Substitutions in a nanobody designed against archaemetzincin

The target was archaemetzincin from a Hadesarchaea archaeon.

Target sequence: MVPVGDLSPRILSGLGPTLSESFGGRLRLLPSPRVEVPSMAYRKERGQYEASIVLKEVLRQCKGRILAITEVDLYTPGLNFVFGLAQCPGRGALVSLRRLSPSFYGEEGREDLFFERSVKEAVHELGHTFGLGHCRRRECVMSFSNSVLEVDLKRKDFCRECREKLEGILLNLITSKSKE

Starting nanobody, numbered sequentially along the chain: EVQLQASGGGLVQAGGSLRLSCAASGRTFDISVMAWFRQAPGKEREFVTAIMIATGSTSYTDSVKGRFTISRDNAKNTVYLEMNSLKPEDTAVYYCATREFYHPLAARHEKNYDYWGQGTQVTVSS

Here is the predicted structure of the unmutated complex.
Amino acid sequence: MVPVGDLSPRILSGLGPTLSESFGGRLRLLPSPRVEVPSMAYRKERGQYEASIVLKEVLRQCKGRILAITEVDLYTPGLNFVFGLAQCPGRGALVSLRRLSPSFYGEEGREDLFFERSVKEAVHELGHTFGLGHCRRRECVMSFSNSVLEVDLKRKDFCRECREKLEGILLNLITSKSKE
Amino acid sequence: EVQLQASGGGLVQAGGSLRLSCAASGRTFDISVMAWFRQAPGKEREFVTAIMIATGSTSYTDSVKGRFTISRDNAKNTVYLEMNSLKPEDTAVYYCATREFYHPLAARHEKNYDYWGQGTQVTVSS
């Protein structure tokens, strides 16, 4: 996991083990040094950072499979904001916690909800790095969410179909590395 | 880093068909989405269709649904656009483009695309 900009240590400390569990223990997330938010990504008129520029810079600086996490607000052209962005397939995913935070919406004392939302979005973007698309099942973590309310309605788990696709992909990656 | 070569354009009569190709080279393993845009004379460039390379999932602008089909050959790093039932209003330069990062709602906006081909002319006579 790569923190991008300033990030609360509490959310980071619980996120790695929980994400590993979501992938059946086949994915281990190690802490990494912080990366500065690239100033070239900032759009002053929006108060936001362009997500593709942020993720490209993190990928340039860091090797291996990357989950980049930030608290700055993200957008991509044509949209008001995004929760995240990923290569599909690829090694890089970016998640913004900014609009997943209950305090963004004026709610306090909801740290469990914040963590749950953070897990769901991180699992979703990591699923894209393995080549999973969006799922039509509303309860599946791979379903598309356009608002934080839609994030709240889905589970952190893959549906059966997405789980089977994911496990097939993971077995092929393990088998390919073993034969080399 | 990625180079795109579009081909297959030409002159065809209304009701006819054409098949465009877009071959990618360079750092092709970073491609998540490939798309076609078109620009008619005097108009802004517009989205036509896109395909998600990993899943084959497709998206089409309304005016081409049912007439155009995007497909992929991942072994050749190439996408194809089968254009059927062509109309004079389909006359344009067709551009292929690639995007490294996937977001389902971003595929239609040209500013989200990293690399662009030089384009191929399609002319549909009445």
């Amino acid at each position: 996991m790569v923190p991008v900009g300033d990030l609360s240590p509490r959310i980071l400390s619980g996120l790695g083990p929980t994400l590993s569990e979501s992938f059946g223990g086949r994915l281990r997330l190690l802490p990494s040094p912080r990366v500065e938010v690239p100033s070239m990504a900032y759009r002053k008129e929006r108060g936001q950072y362009e997500a593709s520029i942020v993720l490209k810079e993190v990928l340039r600086q860091c090797k291996g499979r990357i989950l980049a996490i930030t608290e700055v607000d993200l957008y991509t052209p044509g949209l008001n904001f995004v929760f995240g962005l990923a290569q599909c397939p690829g090694r890089g995913a970016l998640v913004s916690l900014r609009r997943l935070s209950p305090s963004f919406y004026g709610e306090e004392g909801r740290e469990d909800l914040f963590f749950e939302r953070s897990v769901k979005e991180a699992v979703h973007e990591l699923g894209h790095t393995f080549g999973l698309g969006h799922c039509r099942r509303r309860e599946c973590v791979m379903s598309f969410s356009n608002s934080v309310l839609e994030v709240d309605l889905k589970r952190k788990d893959f549906c059966r179909e997405c789980r089977e696709k994911l496990e097939g992909i993971l077995l092929n990656l393990i088998t390919s590395k073993s034969k080399e | 880093e990625v180079q795109l070569q579009a081909s297959g354009g030409g002159l065809v009569q209304a009701g006819g068909s054409l098949r465009l190709s877009c071959a990618a080279s360079g750092r092709t393993f970073d491609i998540s989405v490939m798309a076609w845009f078109r620009q008619a004379p005097g108009k802004e460039r517009e989205f036509v269709t896109a395909i998600m390379i990993a899943t084959g999932s497709t998206s089409y602008t309304d005016s081409v649904k049912g007439r155009f089909t995007i497909s992929r050959d991942n072994a050749k790093n190439t996408v194809y656009l089968e254009m059927n039932s062509l109309k004079p209003e389909d006359t344009a330069v067709y551009y292929c483009a690639t995007r490294e990062f996937y977001h389902p709602l971003a595929a239609r906006h040209e500013k989200n695309y990293d690399y662009w081909g030089q384009g191929t002319q399609v002319t549909v006579s009445s």

All structures and effects on binding described here were predicted by computation, and none was measured.

The first step changed Y to F at position 102, L to M at 105 and A to K at 106, all in the nanobody's CDR3. Against the starting design, which served as the reference, this was predicted to be very harmful. Y102 had lain against target C88, H128 and H134, with a hydrogen bond to H134 and a backbone pairing with A86. L105 had rested on target L79 and F144, while A106 made only glancing contact. The variant could not be placed reliably on the target, so the missing tyrosine hydroxyl was just one possible cause.

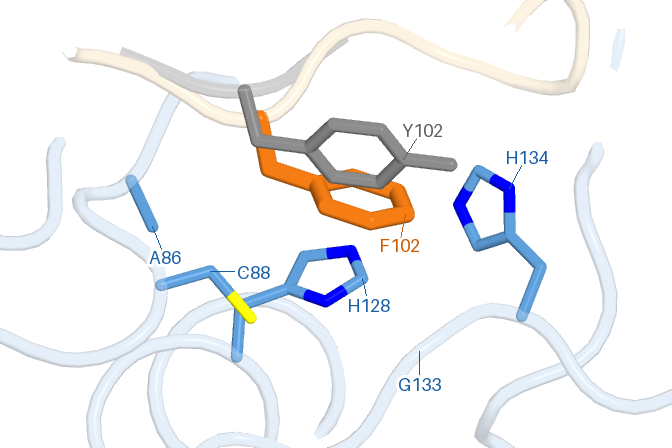
Y to F at position 102 beside target A86, C88, H128 and H134, with the old side chain gray, the new one orange and target residues blue. Throughout, dashed lines are the polar contacts of just the one model drawn; the text goes by what most predictions agree on, which may be fewer bonds.

The second step, S to N at position 32 in CDR1, was predicted to be harmless but brought no gain. Serine had touched target C88 and hydrogen bonded to its backbone. The longer asparagine did the same, and also met target Q87 and bonded to the backbone of P89. However, nanobody A54 lost its packing against target C88 and G131, as did E100 against target Q87, which may have cancelled the benefit. The reference kept serine.

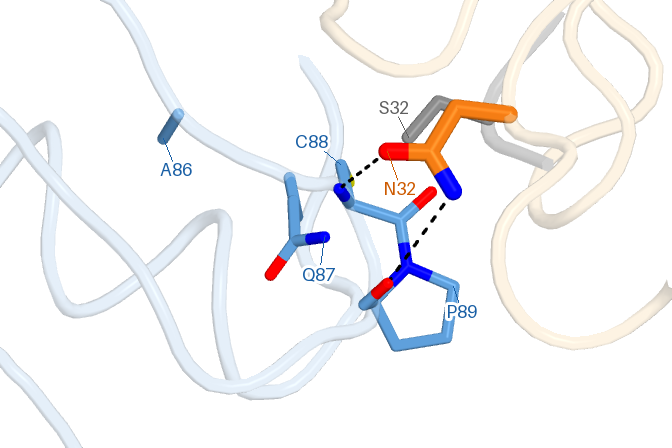
S to N at position 32, with target A86, Q87, C88 and P89.

Changing H to Q at position 103 and P to I at 104, both in CDR3, was predicted to be harmful. H103 had sat against target L79, V82 and F144, and P104 against target H134 and F144. No dependable model of the new contacts emerged, but removing both rings plausibly spoiled the fit around target F144.

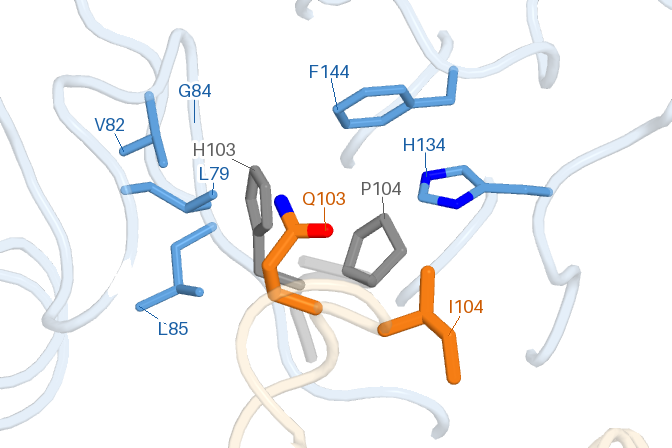
H to Q at position 103 and P to I at 104, with target L79, V82, H134 and F144.

The fourth step combined R to S at position 99, F to L at 101 and N to K at 112, a CDR3 set predicted to be severely harmful. F101 had filled a site formed by target S52, L55, K56 and L59 on a helix, together with L85, A86 and Q87. R99 and N112 had hydrogen bonded to target T76, and N112 also to the backbone of target P77. Leucine may have underfilled the site and the polar bonds may have gone, although the variant's placement was too uncertain to tell.

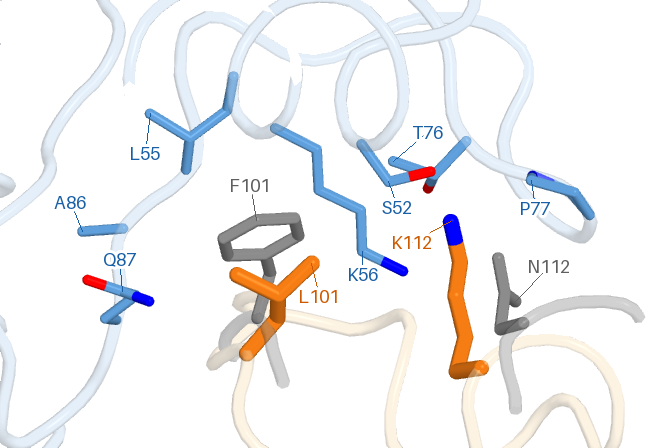
F to L at position 101 and N to K at 112, with target S52, L55, K56, T76, P77 and Q87.

Next came F to W at position 101, Y to H at 102 and P to L at 104, which together were predicted to be harmful. The original residues had spanned the target from the L55 helix to H134 and F144. With no trustworthy structure for the variant, the result suggested only that keeping aromatic rings at 101 and 102 was not enough in this combination.

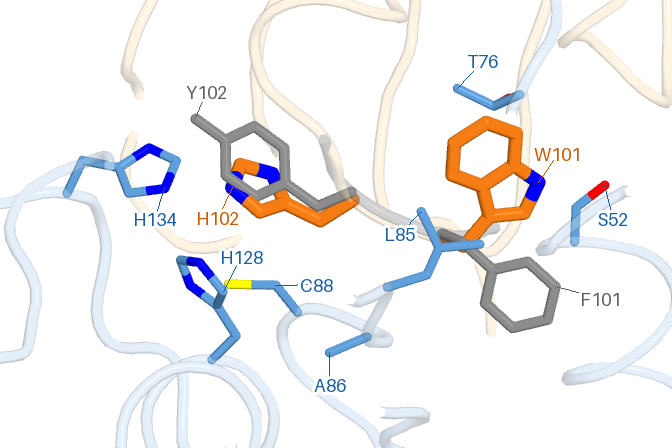
F to W at position 101 and Y to H at 102, with target S52, L85, A86, C88, H128 and H134.

On its own, P to N at position 104 was predicted to be harmful. Where asparagine would sit remained unresolved. Its short, polar side chain was probably a poor replacement for the hydrocarbon surface that proline had offered to the rings of target H134 and F144.

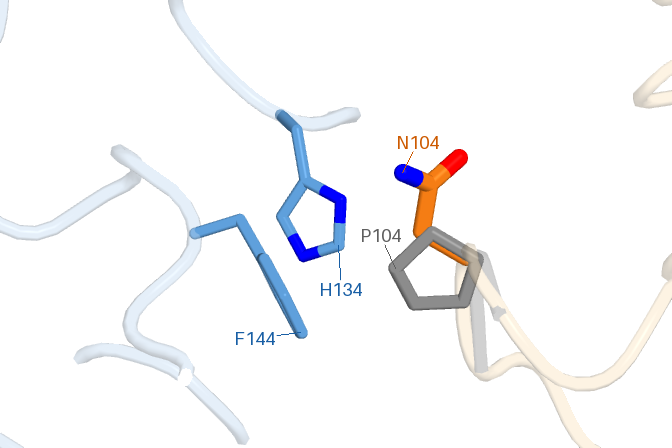
P to N at position 104, with target H134 and F144.

The seventh step made T to I at position 55 in CDR2, F to Y at 101 and P to G at 104, and was predicted to be very harmful. T55 had only brushed target G131, L132 and G133. The new contacts could not be established, but tyrosine may have pushed a hydroxyl into the largely nonpolar site around F101, while glycine would have left no side chain for target F144.

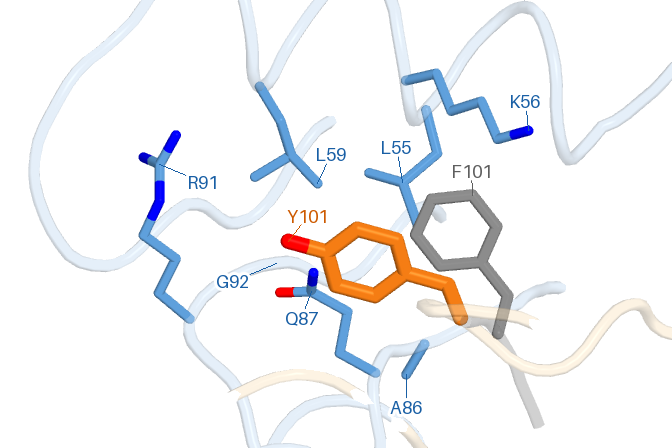
F to Y at position 101, with the variant laid onto the reference's pose near target L55, K56, L59, A86 and Q87.

Pairing S to F at position 32 with D to G at 114 in CDR3 was predicted to be strongly harmful. S32 had bonded to the backbone of target C88, and D114 had formed a salt bridge with target K56. Neither new side chain could supply such an interaction, and phenylalanine may have crowded the target loop, though no reliable complex was available to show it.

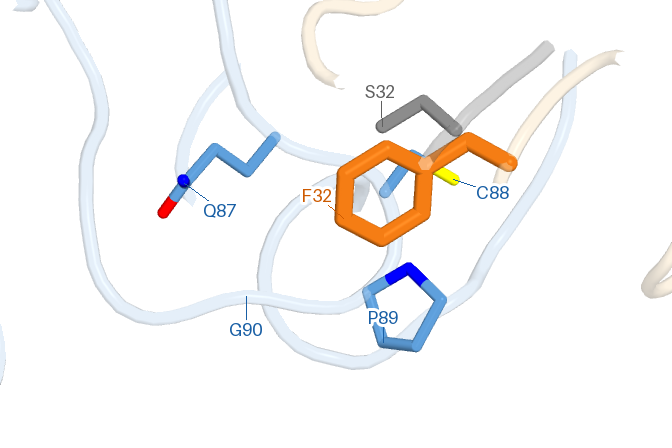
S to F at position 32, with target Q87, C88, P89 and G90.

The ninth step, P to K at position 104, was predicted to be helpful. Lysine lay against target H134 and F144 as proline had, while nanobody E100 lost its packing against target Q87. The long hydrocarbon stem of lysine could plausibly cover those rings where asparagine could not, but the contacts did not explain its advantage over proline. This variant became the reference.

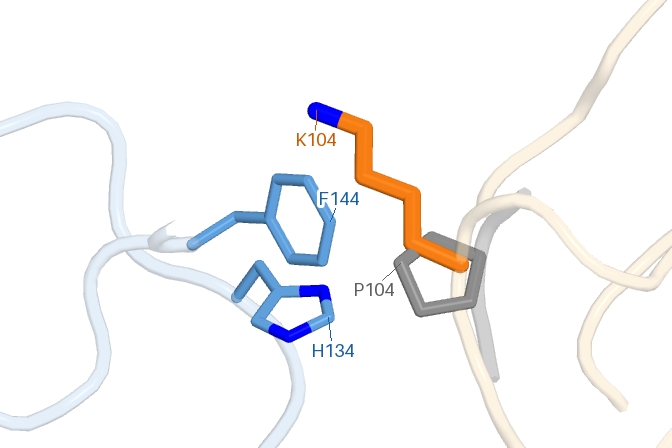
P to K at position 104, with target H134 and F144.

With K104 carried forward, Y to E at position 102, A to P at 106 and N to Q at 112 were predicted to be very harmful as a group. The variant found no well-defined position on the target. Glutamate put a charge where a ring had met target C88, H128 and H134, proline may have bent CDR3, and glutamine may have been too long to preserve the bonds to target T76 and P77.

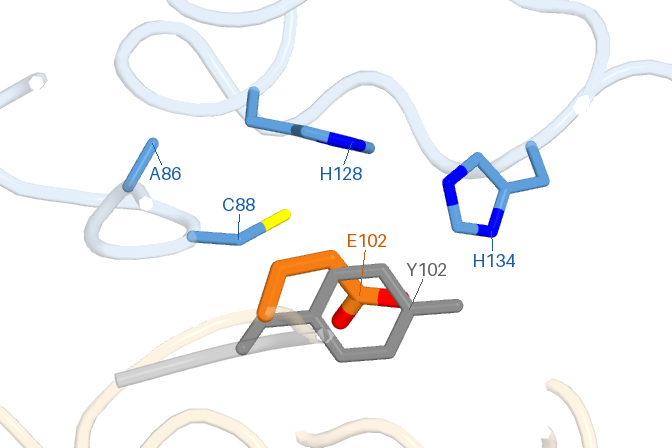
Y to E at position 102, with target A86, C88, H128 and H134.

The eleventh step changed Y to I at position 102, K to I at 111 and N to I at 112, all in CDR3. The combination was predicted to be severely harmful. K111 and N112 had both leaned on target P77. Isoleucine could reproduce neither the flat ring of Y102 nor the side-chain hydrogen bonding of Y102 and N112, a likely cost, although its own contacts stayed uncertain.

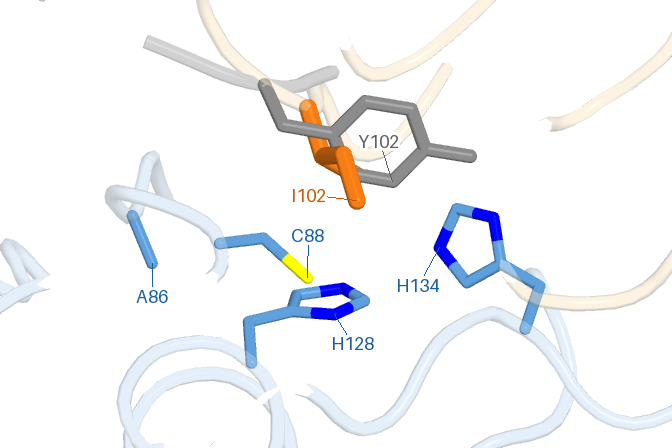
Y to I at position 102, with target A86, C88, H128 and H134.

S to N at position 32 was then tried alongside K104, and here it was predicted to be harmful. Asparagine again kept the bond to target C88 and reached Q87 and the P89 backbone, while nanobody A54 again lost its packing against target C88. These similar contacts did not explain why the outcome differed from the second step, and they showed that an added hydrogen bond need not improve a design.

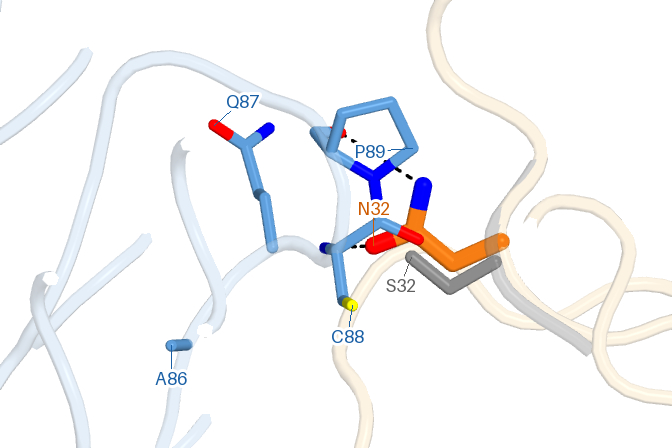
S to N at position 32, beside target A86, Q87, C88 and P89.

The thirteenth step, K to G at position 111, was predicted to be harmless, leaving the design about level with the reference. Lysine's packing against target P77 dwindled to a faint touch, and nanobody E100 regained its packing against target Q87. The lysine side chain therefore seemed dispensable, but the substitution was not adopted at this step.

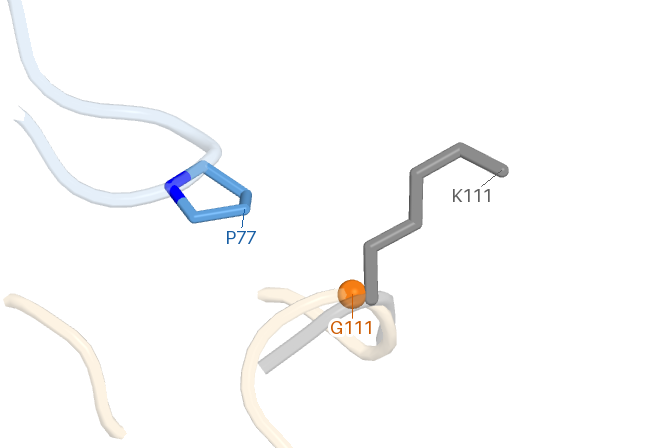
K to G at position 111, with target P77.

Together, Y to H at position 102, L to M at 105 and N to Y at 112 were predicted to be very harmful. The old residues had engaged target H134, the L79 and F144 patch, and the T76 and P77 loop, respectively. A shorter ring at 102 or a bulky one at 112 could have upset that arrangement, but without a credible bound structure the causes could not be separated.

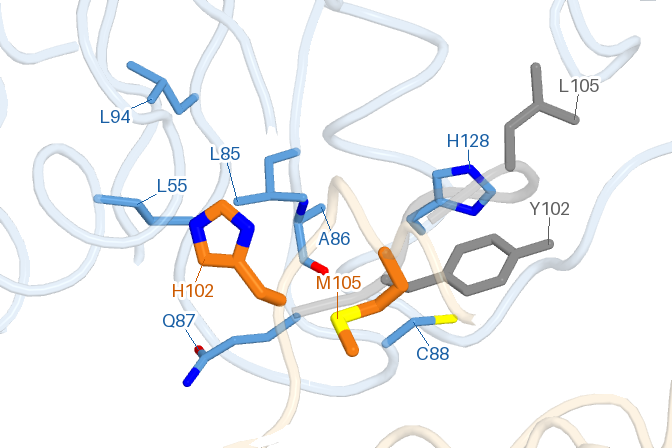
Y to H at position 102 and L to M at 105, with the variant laid onto the reference's pose near target L85, A86, Q87, C88 and H128.

The fifteenth step made S to A at position 32, Y to F at 102 and D to R at 114, a set predicted to be strongly harmful. It removed the hydroxyls that had bonded to target C88 and H134. It also put a positive charge near target K56, which D114 only grazed in this reference. Lost bonds and repulsion were both plausible, though the new geometry was undetermined.

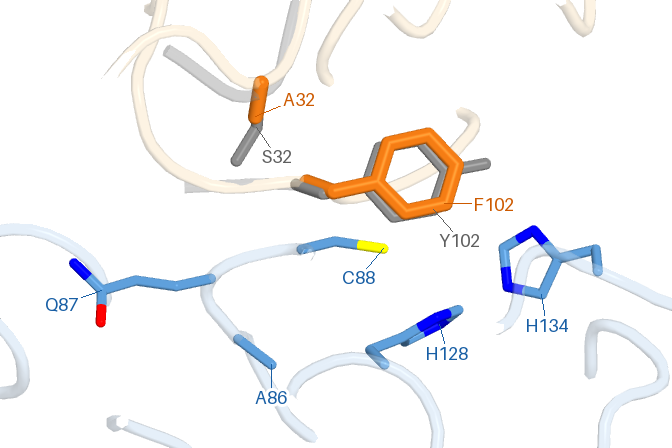
Y to F at position 102 and S to A at 32, with target A86, Q87, C88, H128 and H134.

The sixteenth step joined S to N at position 32 with M to H at 52 in CDR2 and R to L at 99, and was predicted to be helpful. N32 bonded to the backbone of target C88 and P89. Whereas M52 had rested against target C88 and G133, H52 touched C88 and hydrogen bonded to its backbone. R99 had by now only skimmed target T76 and L85, and L99 made no lasting contact; nanobody A54 lost its packing against target C88. Polar partners for the exposed target backbone may have produced the gain, but no single substitution could be credited. All three entered the reference.

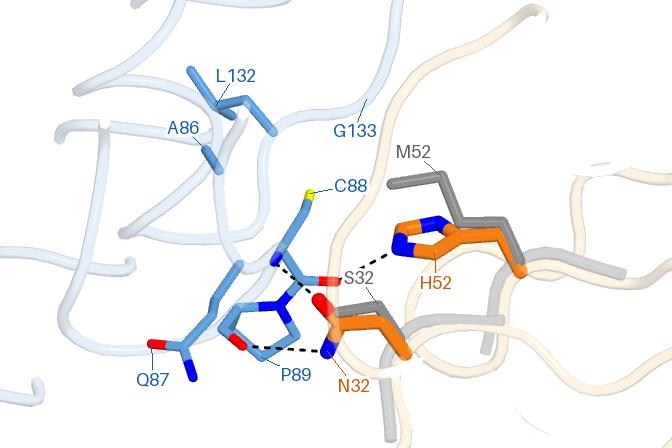
S to N at position 32 and M to H at 52, with target Q87, C88, P89 and G133.

Y to F at position 102 with K to T at 104 was predicted to be harmful. F102 retained the backbone pairing with target A86 and the ring contacts, but lost the hydrogen bond to target H134. The shorter T104 left target F144 and scarcely reached H134, and nanobody F101 no longer packed against target L59 and A86. Either substitution could have been responsible, and neither was kept.

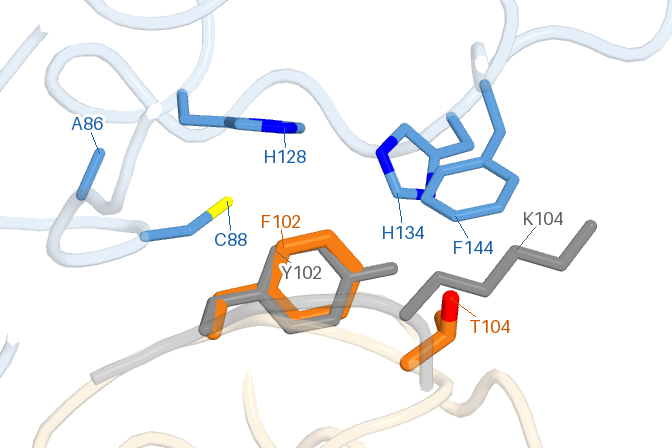
Y to F at position 102 and K to T at 104, with target A86, C88, H128, H134 and F144.

The eighteenth step changed A to V at position 107 and K to G at 111, a CDR3 pair predicted to be helpful. Neither alanine nor valine at 107 made persistent contact with the target, and G111 gave up most of lysine's contact with target P77. The contacts thus did not explain the gain, although a change in the loop's preferred shape was conceivable. Both substitutions were kept.

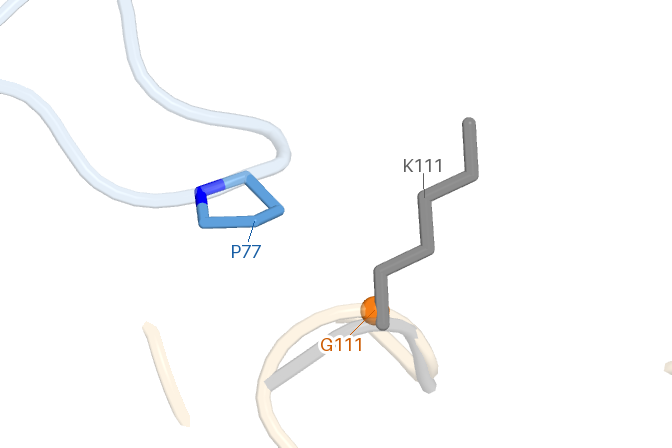
K to G at position 111, beside target P77.

This variant was the best design overall, differing from the start by N32, H52, L99, K104, V107 and G111. It was predicted to be far better than the starting nanobody, with moderate confidence in its modelled interface.

Final sequence: EVQLQASGGGLVQAGGSLRLSCAASGRTFDINVMAWFRQAPGKEREFVTAIHIATGSTSYTDSVKGRFTISRDNAKNTVYLEMNSLKPEDTAVYYCATLEFYHKLAVRHEGNYDYWGQGTQVTVSS

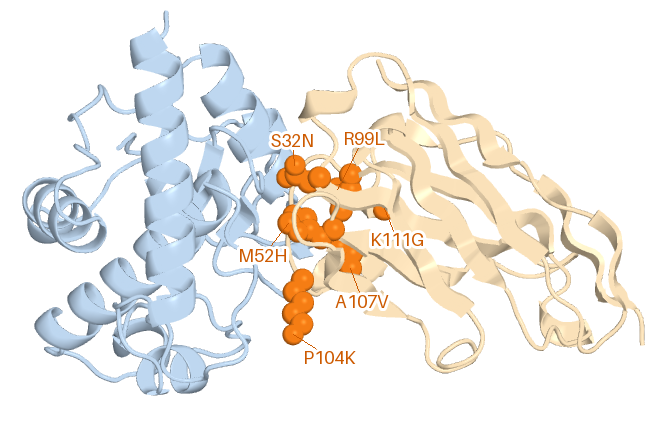
The whole final complex, with the target pale blue, the nanobody pale orange and side chains that differ from the start as orange spheres.

The predictions favored an interface carried by CDR3. At its centre were phenylalanine at 101, between the target's L55 helix and L85 strand, and tyrosine at 102, pairing with target A86 and offering a ring and a hydroxyl to target H134. H103, K104 and L105 covered the nonpolar patch around target F144, and position 104 did best with long-stemmed lysine, followed by proline. At the edges, H109 and the amide of N112 met the target's P77 loop, E100 bonded to target Q87, and acidic D114 faced target K56. From CDR1 and CDR2, the hydrogen bond donors N32 and H52 suited the target backbone around C88 when introduced together with L99.

The predictions argued against asparagine at 104, and against expecting a gain from asparagine at 32 alone. Every variant that altered F101, Y102, H103, L105, N112 or D114 also fared worse, although each carried several substitutions, so the case for preserving any one of these residues rested partly on its modelled contacts. Peripheral positions 99, 107 and 111 appeared to leave more room for change.